Nanobody design against a Prevotellaceae peptidase M15A domain protein

The target is the Peptidase M15A C-terminal domain-containing protein from Prevotellaceae: MEQILQLNSETHLSSHFVLGEFTRSKYPEVYNIPSHQAIAHLKNLCRWLEVLRERAAQPIVINSGYRSPQLNKRVGGAPTSNHLTGCAADIRTSGMEQAITYAAILLAYARESQQEFDELLIEKNRYGAVWLHFAVRPSTPSASPGNASPSTPSPSSKNRHKVAFIQA

The starting nanobody, numbered sequentially along its chain: EVQLVESGGGLVQPGGSLRLSCAASGYTDSIIYMGWYRQAPGKGREFVAAILFGGIRFYADSVKGRFTISRDNSKNTVYLQMNSLRAEDTAVYYCAAITLLNLNYDYWGQGTQVTVSS

The predicted pose of the binder on its target:
């Protein structure tokens, strides 16, 4: 069944994720509708989130996904934020242990599938909330997305990506 | 720095068993992932099994039900129990680790040979 002609908050980006999970915000008055390219990035992001969901064996809650320039400014986001292009999601966690578990799952998947991502950040605010910021690379996904060849890691290969702990 | 040393490889008959060990040394408190990969002659390295910081374990479909990964945290050693071995399991088996302090770098052991005679 084709659903590519209908774009609303219930539009499926993947088996378990819908567009609205990535576009909702605390500021409903602020325009936050992603471009066609941003939706393509969100679909790529969801391929990673499906693996996370399956391996963590629990629902994955998105605190923040796509941010329009107006929304990004409202929330104090960086001008170069991966949220602006639909490449990033802030994933809710119950704390540092879950954040580390989620990070390990995504890192392992990158290795197994020989895919790169852009950012993996464990972040904490002044109230003690911990979340995982995950970002894929922008632009058109490669010809071998989630349907990859058998996992064949190289003994000497390195995945170059930004990983850090950030306390706000 | 983390160093990984594999052991327990050898020659075994089809249907037999082997237990591989991977001992981690150095700054091991930050290890969040330890896994096993294998590489047959002329082929790329493929994922076999992994165990995460929180105890979650994963297996490649080709080994699920036959191989079991486990960990002894007091020794920083990971084991791969390989049962019902087949000729196609013949490969060099590598241990790999990811640390929280250097998520951009994959640590690898030197490998241990497993040969299942046909």
């Amino acid at each position: 069944m084709e659903q590519i002609l209908q774009l609303n908050s219930e539009t499926h980006l993947s088996s378990h994720f819908v567009l609205g999970e990535f576009t909702r915000s605390k500021y409903p008055e602020v325009y936050n509708i992603p471009s066609h390219q941003a939706i393509a990035h969100l679909k790529n992001l969801c391929r990673w989130l499906e693996v996370l969901r399956e391996r963590a064996a629990q629902p994955i809650v998105i605190n923040s996904g796509y941010r329009s320039p107006q929304l990004n400014k409202r929330v104090g986001g960086a001008p170069t934020s991966n949220h602006l292009t639909g490449c990033a999601a802030d994933i809710r966690t119950s704390g540092m242990e879950q954040a580390i578990t989620y990070a390990a799952i995504l890192l392992a998947y990158a290795r197994e599938s020989q895919q790169e991502f852009d950012e993996l950040l464990i972040e904490k605010n002044r109230y003690g909330a911990v979340w995982l910021h995950f970002a894929v690379r922008p632009s058109t996904p490669s010809a071998s997305p989630g349907n990859a060849s058998p996992s064949t890691p190289s003994p000497s290969s390195k995945n170059r990506h930004k990983v850090a702990f950030i306390q706000a | 720095e983390v160093q990984l040393v594999e052991s327990g490889g050898g020659l075994v008959q089809p249907g037999g068993s082997l237990r591989l060990s991977c001992a981690a040394s150095g700054y091991t408190d930050s290890i969040i992932y330890m896994g096993w990969y294998r590489q047959a002659p002329g082929k790329g390295r493929e994922f076999v099994a992994a165990i995460l910081f929180g105890g979650i374990r994963f297996y490649a479909d080709s080994v699920k039900g036959r191989f079991t990964i486990s960990r002894d945290n007091s020794k920083n050693t990971v084991y791969l129990q390989m049962n019902s071995l087949r000729a196609e399991d013949t490969a060099v088996y590598y241990c790999a680790a990811i640390t929280l302090l250097n998520l951009n770098y994959d640590y690898w052991g030197q490998g241990t040979q497993v040969t299942v005679s046909s």

All structures and binding outcomes here are computed predictions, not measurements.

1. What follows from F to Y at position 58, I to V at 98, L to P at 100 and Y to I at 107? The variant scores below the starting design, which remains the parent sequence. Originally, binder F58 lies against target R55, I98 against target L107 and R111, and L100 against target F165; binder Y107 has no steady partner. The variant has no reliable pose, though proline may restrict CDR3.

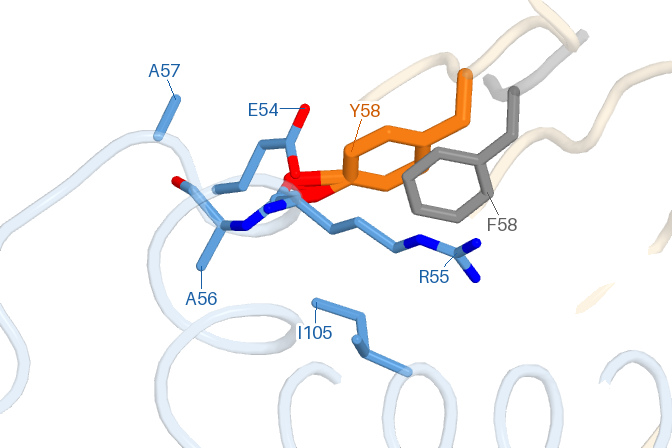
F to Y at position 58 near target R55 and I105, with the old side chain gray, the new one orange and target residues blue. In every panel, a dashed line is a polar contact in that particular model; the text goes by what most predictions agree on, which may be fewer bonds.

2. How do Y to M at position 33, F to R at 53 and I to F at 98 fare? They are computed to be unfavorable. Binder Y33 had covered target A108, F53 target E97 and I100, and I98 target L107 and R111. Arginine could in principle pair with that glutamate, but no dependable complex emerges.

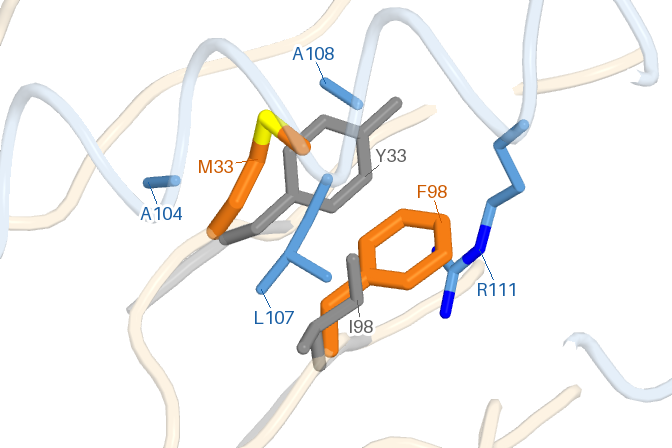
The mutations at 33 and 98, overlaid on the parent's pose near target L107, A108 and R111.

3. What about F to M at position 58 with L to V at 103? This step scores above the parent sequence and replaces it. The pose shifts: flexible binder M58 keeps target R55 and reaches A108, while binder V103 keeps target L107 and V163 and adds a backbone hydrogen bond to R111. Binder I56 gains target I105, and binder I98 loses target L107. Either mutation could be responsible.

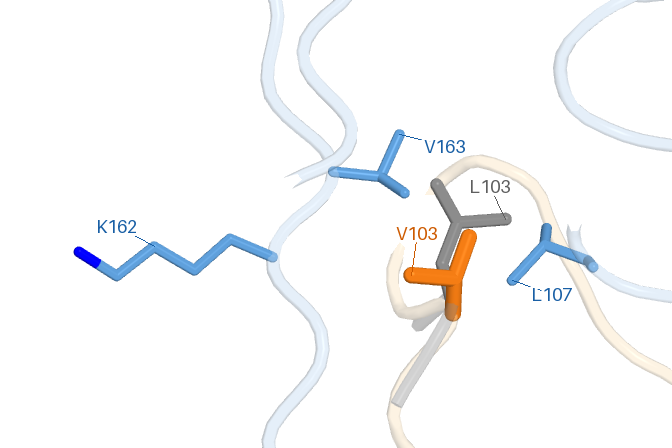
L to V at position 103 beside target L107, K162 and V163.

4. What comes of I to M at position 32, L to Y at 100, V to L at 103 and N to Q at 104? The result scores far below the parent sequence, with no trustworthy pose. Binder I32 had rested on target A104, and binder N104 had hydrogen-bonded to the backbone of target H161. Glutamine's extra carbon may misplace the amide, though the changes against target F165, L107 and V163 could also matter.

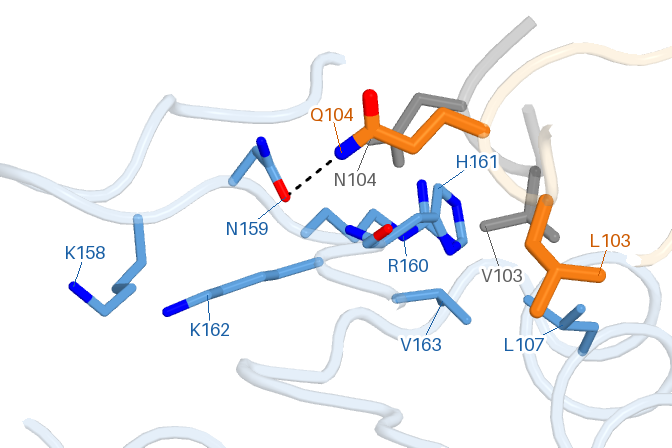
The mutations at 103 and 104 near target L107, H161 and V163.

5. Suppose we take I to L at position 32, V to I at 103, N to S at 104 and D to Y at 106? The set is computed to be strongly unfavorable, and its placement is uncertain. Tyrosine cannot reproduce the salt bridge from binder D106 to target R111, and serine may be too short to reach target H161.

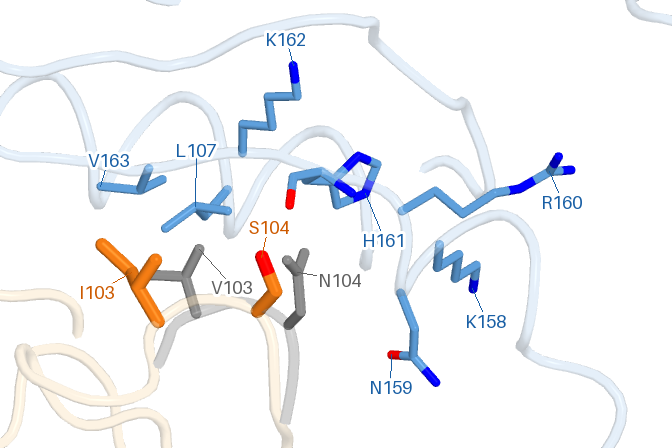
The mutations at 103 and 104 on the parent's pose, near target L107, H161 and V163.

6. Where do F to Q at position 53, I to D at 98, L to D at 100 and V to W at 103 lead? They score far below the parent sequence. No convincing pose forms. Three hydrophobic side chains that met target I100, R111 and F165 become polar or charged, and tryptophan may crowd target L107 and V163.

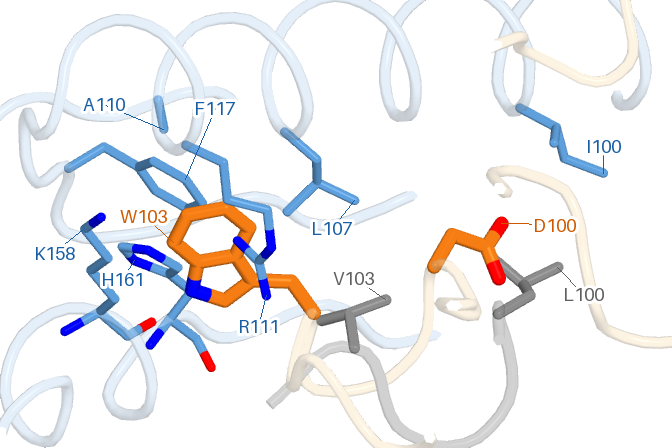
The mutations at 100 and 103, superimposed on the parent's pose near target L107, R111 and F117.

7. What is the effect of F to T at position 53, I to V at 56, N to W at 104 and D to I at 106? It is computed to be strongly unfavorable, and the binder cannot be placed reliably. Smaller residues at 53 and 56 presumably cover less of target I100 and I105, while the other mutations remove the polar partners of target H161 and R111.

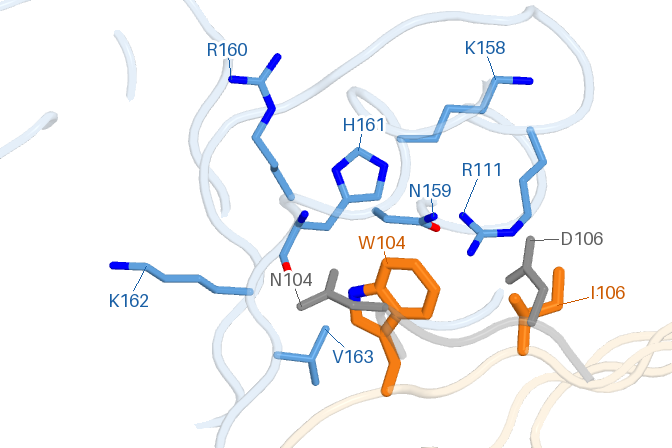
The mutations at 104 and 106 on the parent's pose, near target R111 and H161.

8. How does the design respond to I to F at position 32, N to Y at 104 and D to E at 106? It scores far below the parent sequence and has no clear pose. Glutamate preserves the charge facing target R111 but lengthens the reach, and rings may be too bulky beside target A104 and H161.

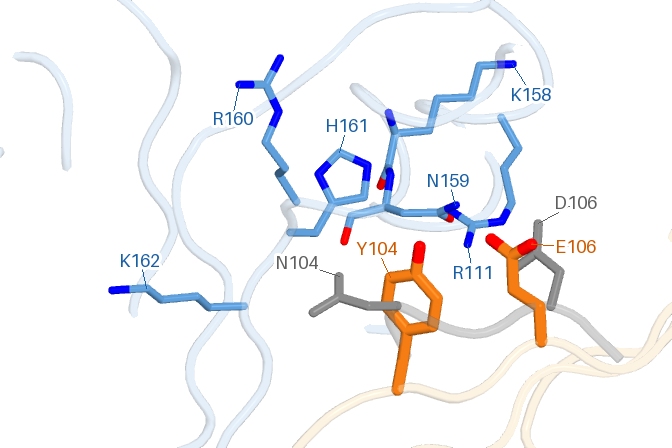
The mutations at 104 and 106, overlaid on the parent's pose beside target R111, H161 and K162.

9. And I to V at position 32, Y to R at 33, L to F at 52 and D to E at 106? These are computed to be strongly unfavorable, leaving the pose unresolved. Binder L52 had fitted against target A104, I105 and A108, a helical face that may not accommodate a ring there. Binder R33 would also put charge over target A108.

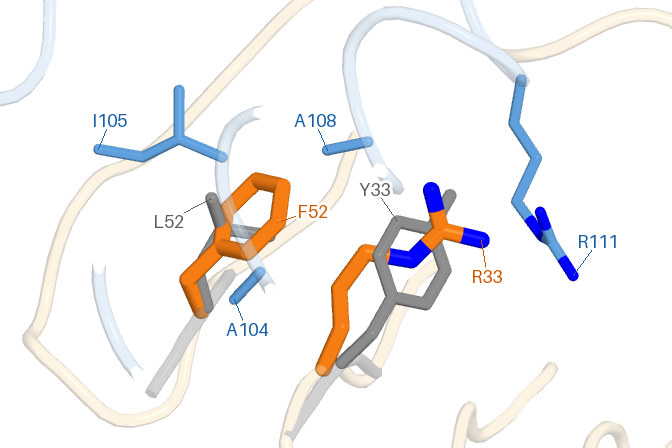
The mutations at 33 and 52 on the parent's pose, facing target A104, I105 and A108.

10. What happens with F to G at position 53, L to D at 100 and N to L at 104? The variant scores far below the parent sequence, without a credible complex. Glycine leaves no side chain to cover target I100, aspartate is a poor partner for target F165, and leucine's side chain cannot hydrogen-bond to target H161. Any of these might contribute.

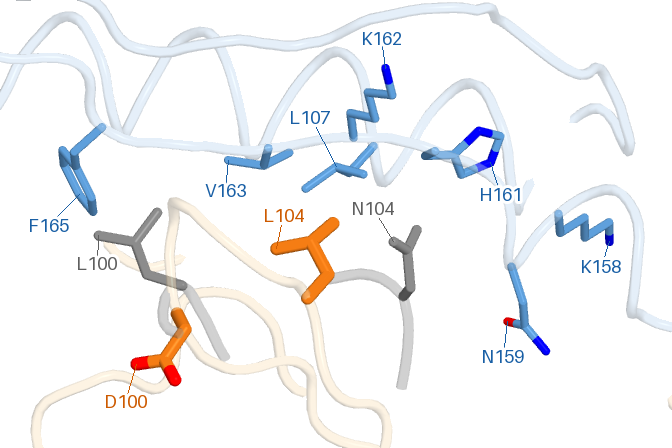
The mutations at 100 and 104, superimposed on the parent's pose near target H161, V163 and F165.

11. What do Y to R at position 33, I to L at 56 and M to F at 58 bring? The combination is computed to be strongly unfavorable. All three sites had touched the target helix carrying I105 and A108, and now no pose is dependable. Phenylalanine at 58 was compatible with the starting pose, so the arginine, shared with step 9, is a plausible suspect.

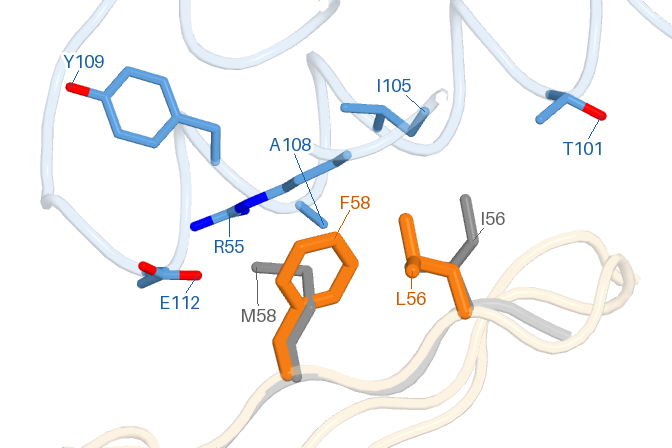
The mutations at 56 and 58 on the parent's pose, near target R55, I105 and A108.

12. How about I to F at position 32, L to F at 52 and N to K at 104? This scores far below the parent sequence and yields no reliable pose. Both rings replace residues that touched target A104 and may compete for space, while lysine brings positive charge near target K162.

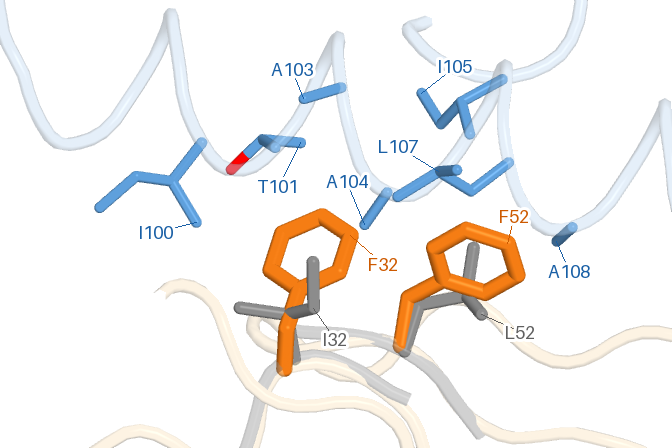
The mutations at 32 and 52, overlaid on the parent's pose around target A104 and I105.

13. What results from M to N at position 58, V to L at 103 and N to D at 104? The step is computed to be favorable and gives the new parent sequence. Binder N58 keeps target R55, trading contact with A108 for a hydrogen bond to E112 that may explain the gain. Binder L103 retains target L107 and V163 but loses the backbone bond to R111. Binder D104 only grazes target H161 and V163, so the earlier hydrogen bond there appears dispensable.

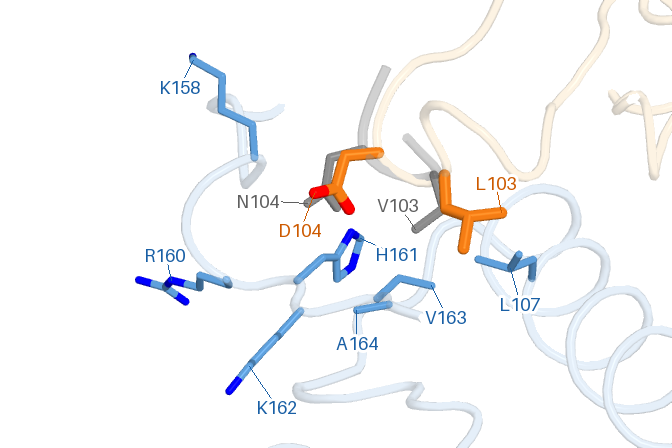
The mutations at 103 and 104 beside target L107, H161 and V163.

14. What follows from D to S at position 29 and I to L at 56? The pair scores below the parent sequence. Binder position 29 has no steady contact either way. Binder I56 had rested against target R55 and I105, whereas L56 merely brushes target R55 and T101, suggesting that leucine's different branching fits less well here.

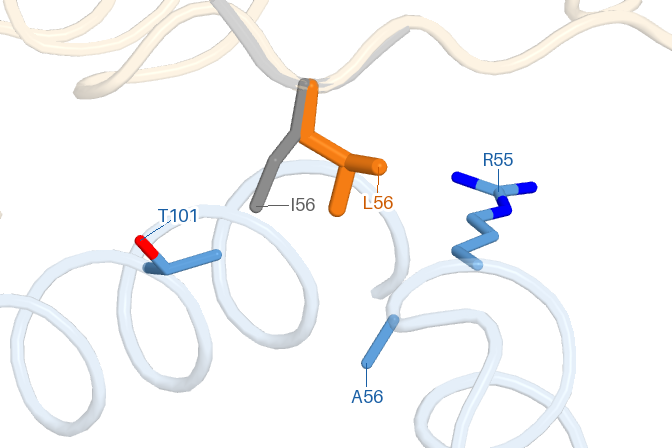
I to L at position 56 near target R55 and T101, with the old binder laid onto the new pose.

15. What about D to F at position 29, G to N at 54, R to T at 57 and T to S at 99? The variant scores above the parent sequence and is carried forward. Of the four, only binder N54 reaches the target, lightly, at T101. Framework residue R45 gains a backbone hydrogen bond to target Q114, while binder I56 loses target I105. These contacts do not clearly explain the gain.

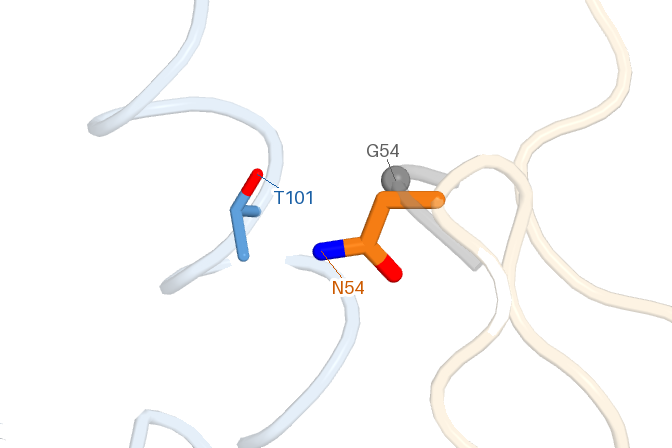
G to N at position 54 beside target T101.

16. How do Y to L at position 33, I to V at 98 and L to I at 103 fare? They are computed to be favorable and enter the parent sequence. Binder L33 gives up a hydrogen bond to target E112 but touches L107 as well as A108. Binder V98 now only skims target L107 and R111. Binder I103 keeps target L107 and V163, adds F117, L120, H161 and K162, and restores the backbone bond to R111. This largely hydrophobic nest probably helps, although no mutation is isolated. V98 and I103 also appeared in steps 1 and 5, so context matters.

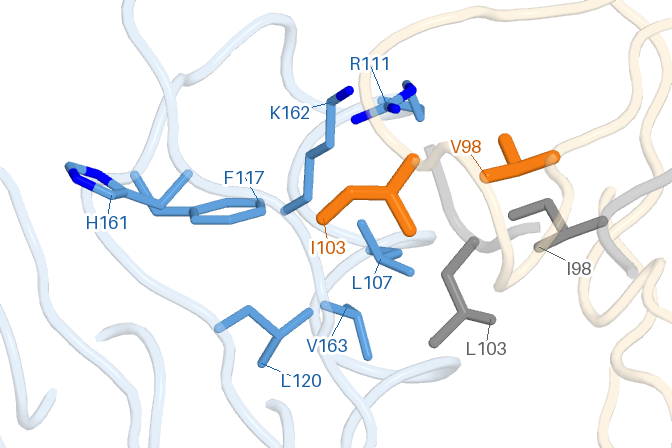
The mutations at 98 and 103 among target L107, R111, F117, L120 and V163.

17. What comes of L to F at position 33 with L to M at 100? The design scores below the parent sequence. Binder F33 adds target R111 to L107 and A108, and binder M100 meets target I100 and V163 just as leucine did. Binder N54, however, loses a hydrogen bond it had formed with target T101, perhaps because the larger ring nudges the fit.

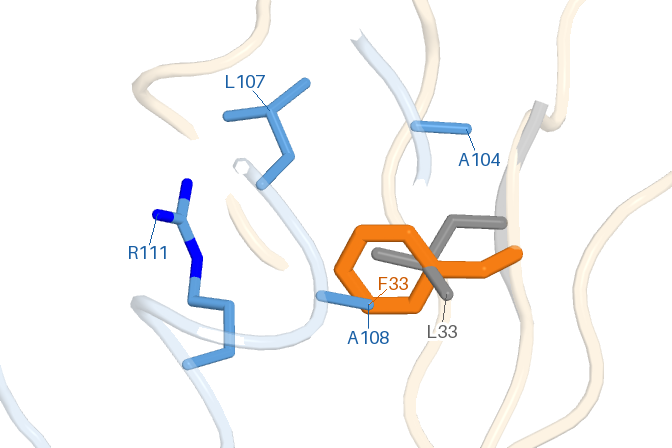
L to F at position 33 near target L107, A108 and R111.

18. Where do L to F at position 52, L to F at 100 and Y to F at 105 lead? They are computed to be strongly unfavorable, with no settled pose. Binder L52 had met target A104 and I105, and binder L100 target I100 and V163; binder Y105 had no steady partner. As in steps 9 and 12, a ring at 52 may cause crowding.

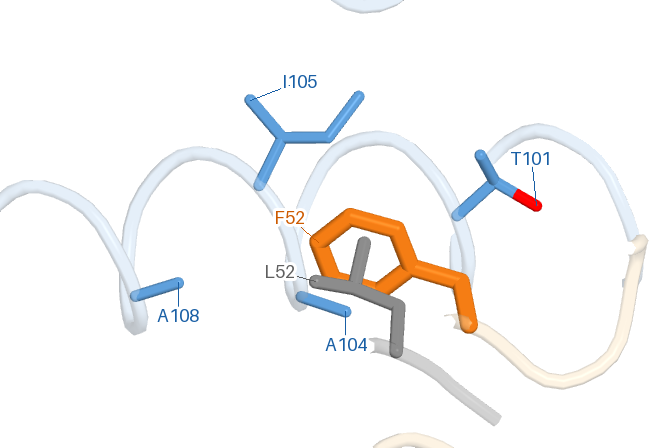
L to F at position 52 facing target A104, I105 and A108.

The best design comes from step 16 and scores far above the start, with a confidently predicted interface: EVQLVESGGGLVQPGGSLRLSCAASGYTFSIILMGWYRQAPGKGREFVAAILFNGITNYADSVKGRFTISRDNSKNTVYLQMNSLRAEDTAVYYCAAVSLLNIDYDYWGQGTQVTVSS

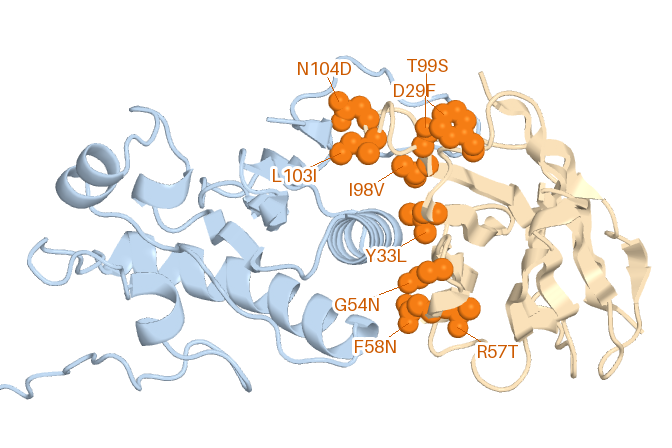
The final complex, with the target pale blue, the binder pale orange and side chains that differ from the start as orange spheres.

The predictions favor hydrophobic cover along the target helix from I100 to A108: aliphatic side chains at binder positions 32, 33, 52 and 100, and phenylalanine at 53. They also favor isoleucine at binder position 103, nestled among target L107, F117, L120 and V163.

Around this core, the favored polar partners are binder D106 for target R111, binder N58 for target E112 and binder N54 for target T101. The framework contributes too, with R45 at target Q114 and F47 at target E112.

The predictions disfavor rings at binder positions 32, 52 and 100, arginine at 33, aspartate at 100, leucine at 56, and replacing F53 or D106. Each was tried only alongside other mutations, so these cautions remain inferences.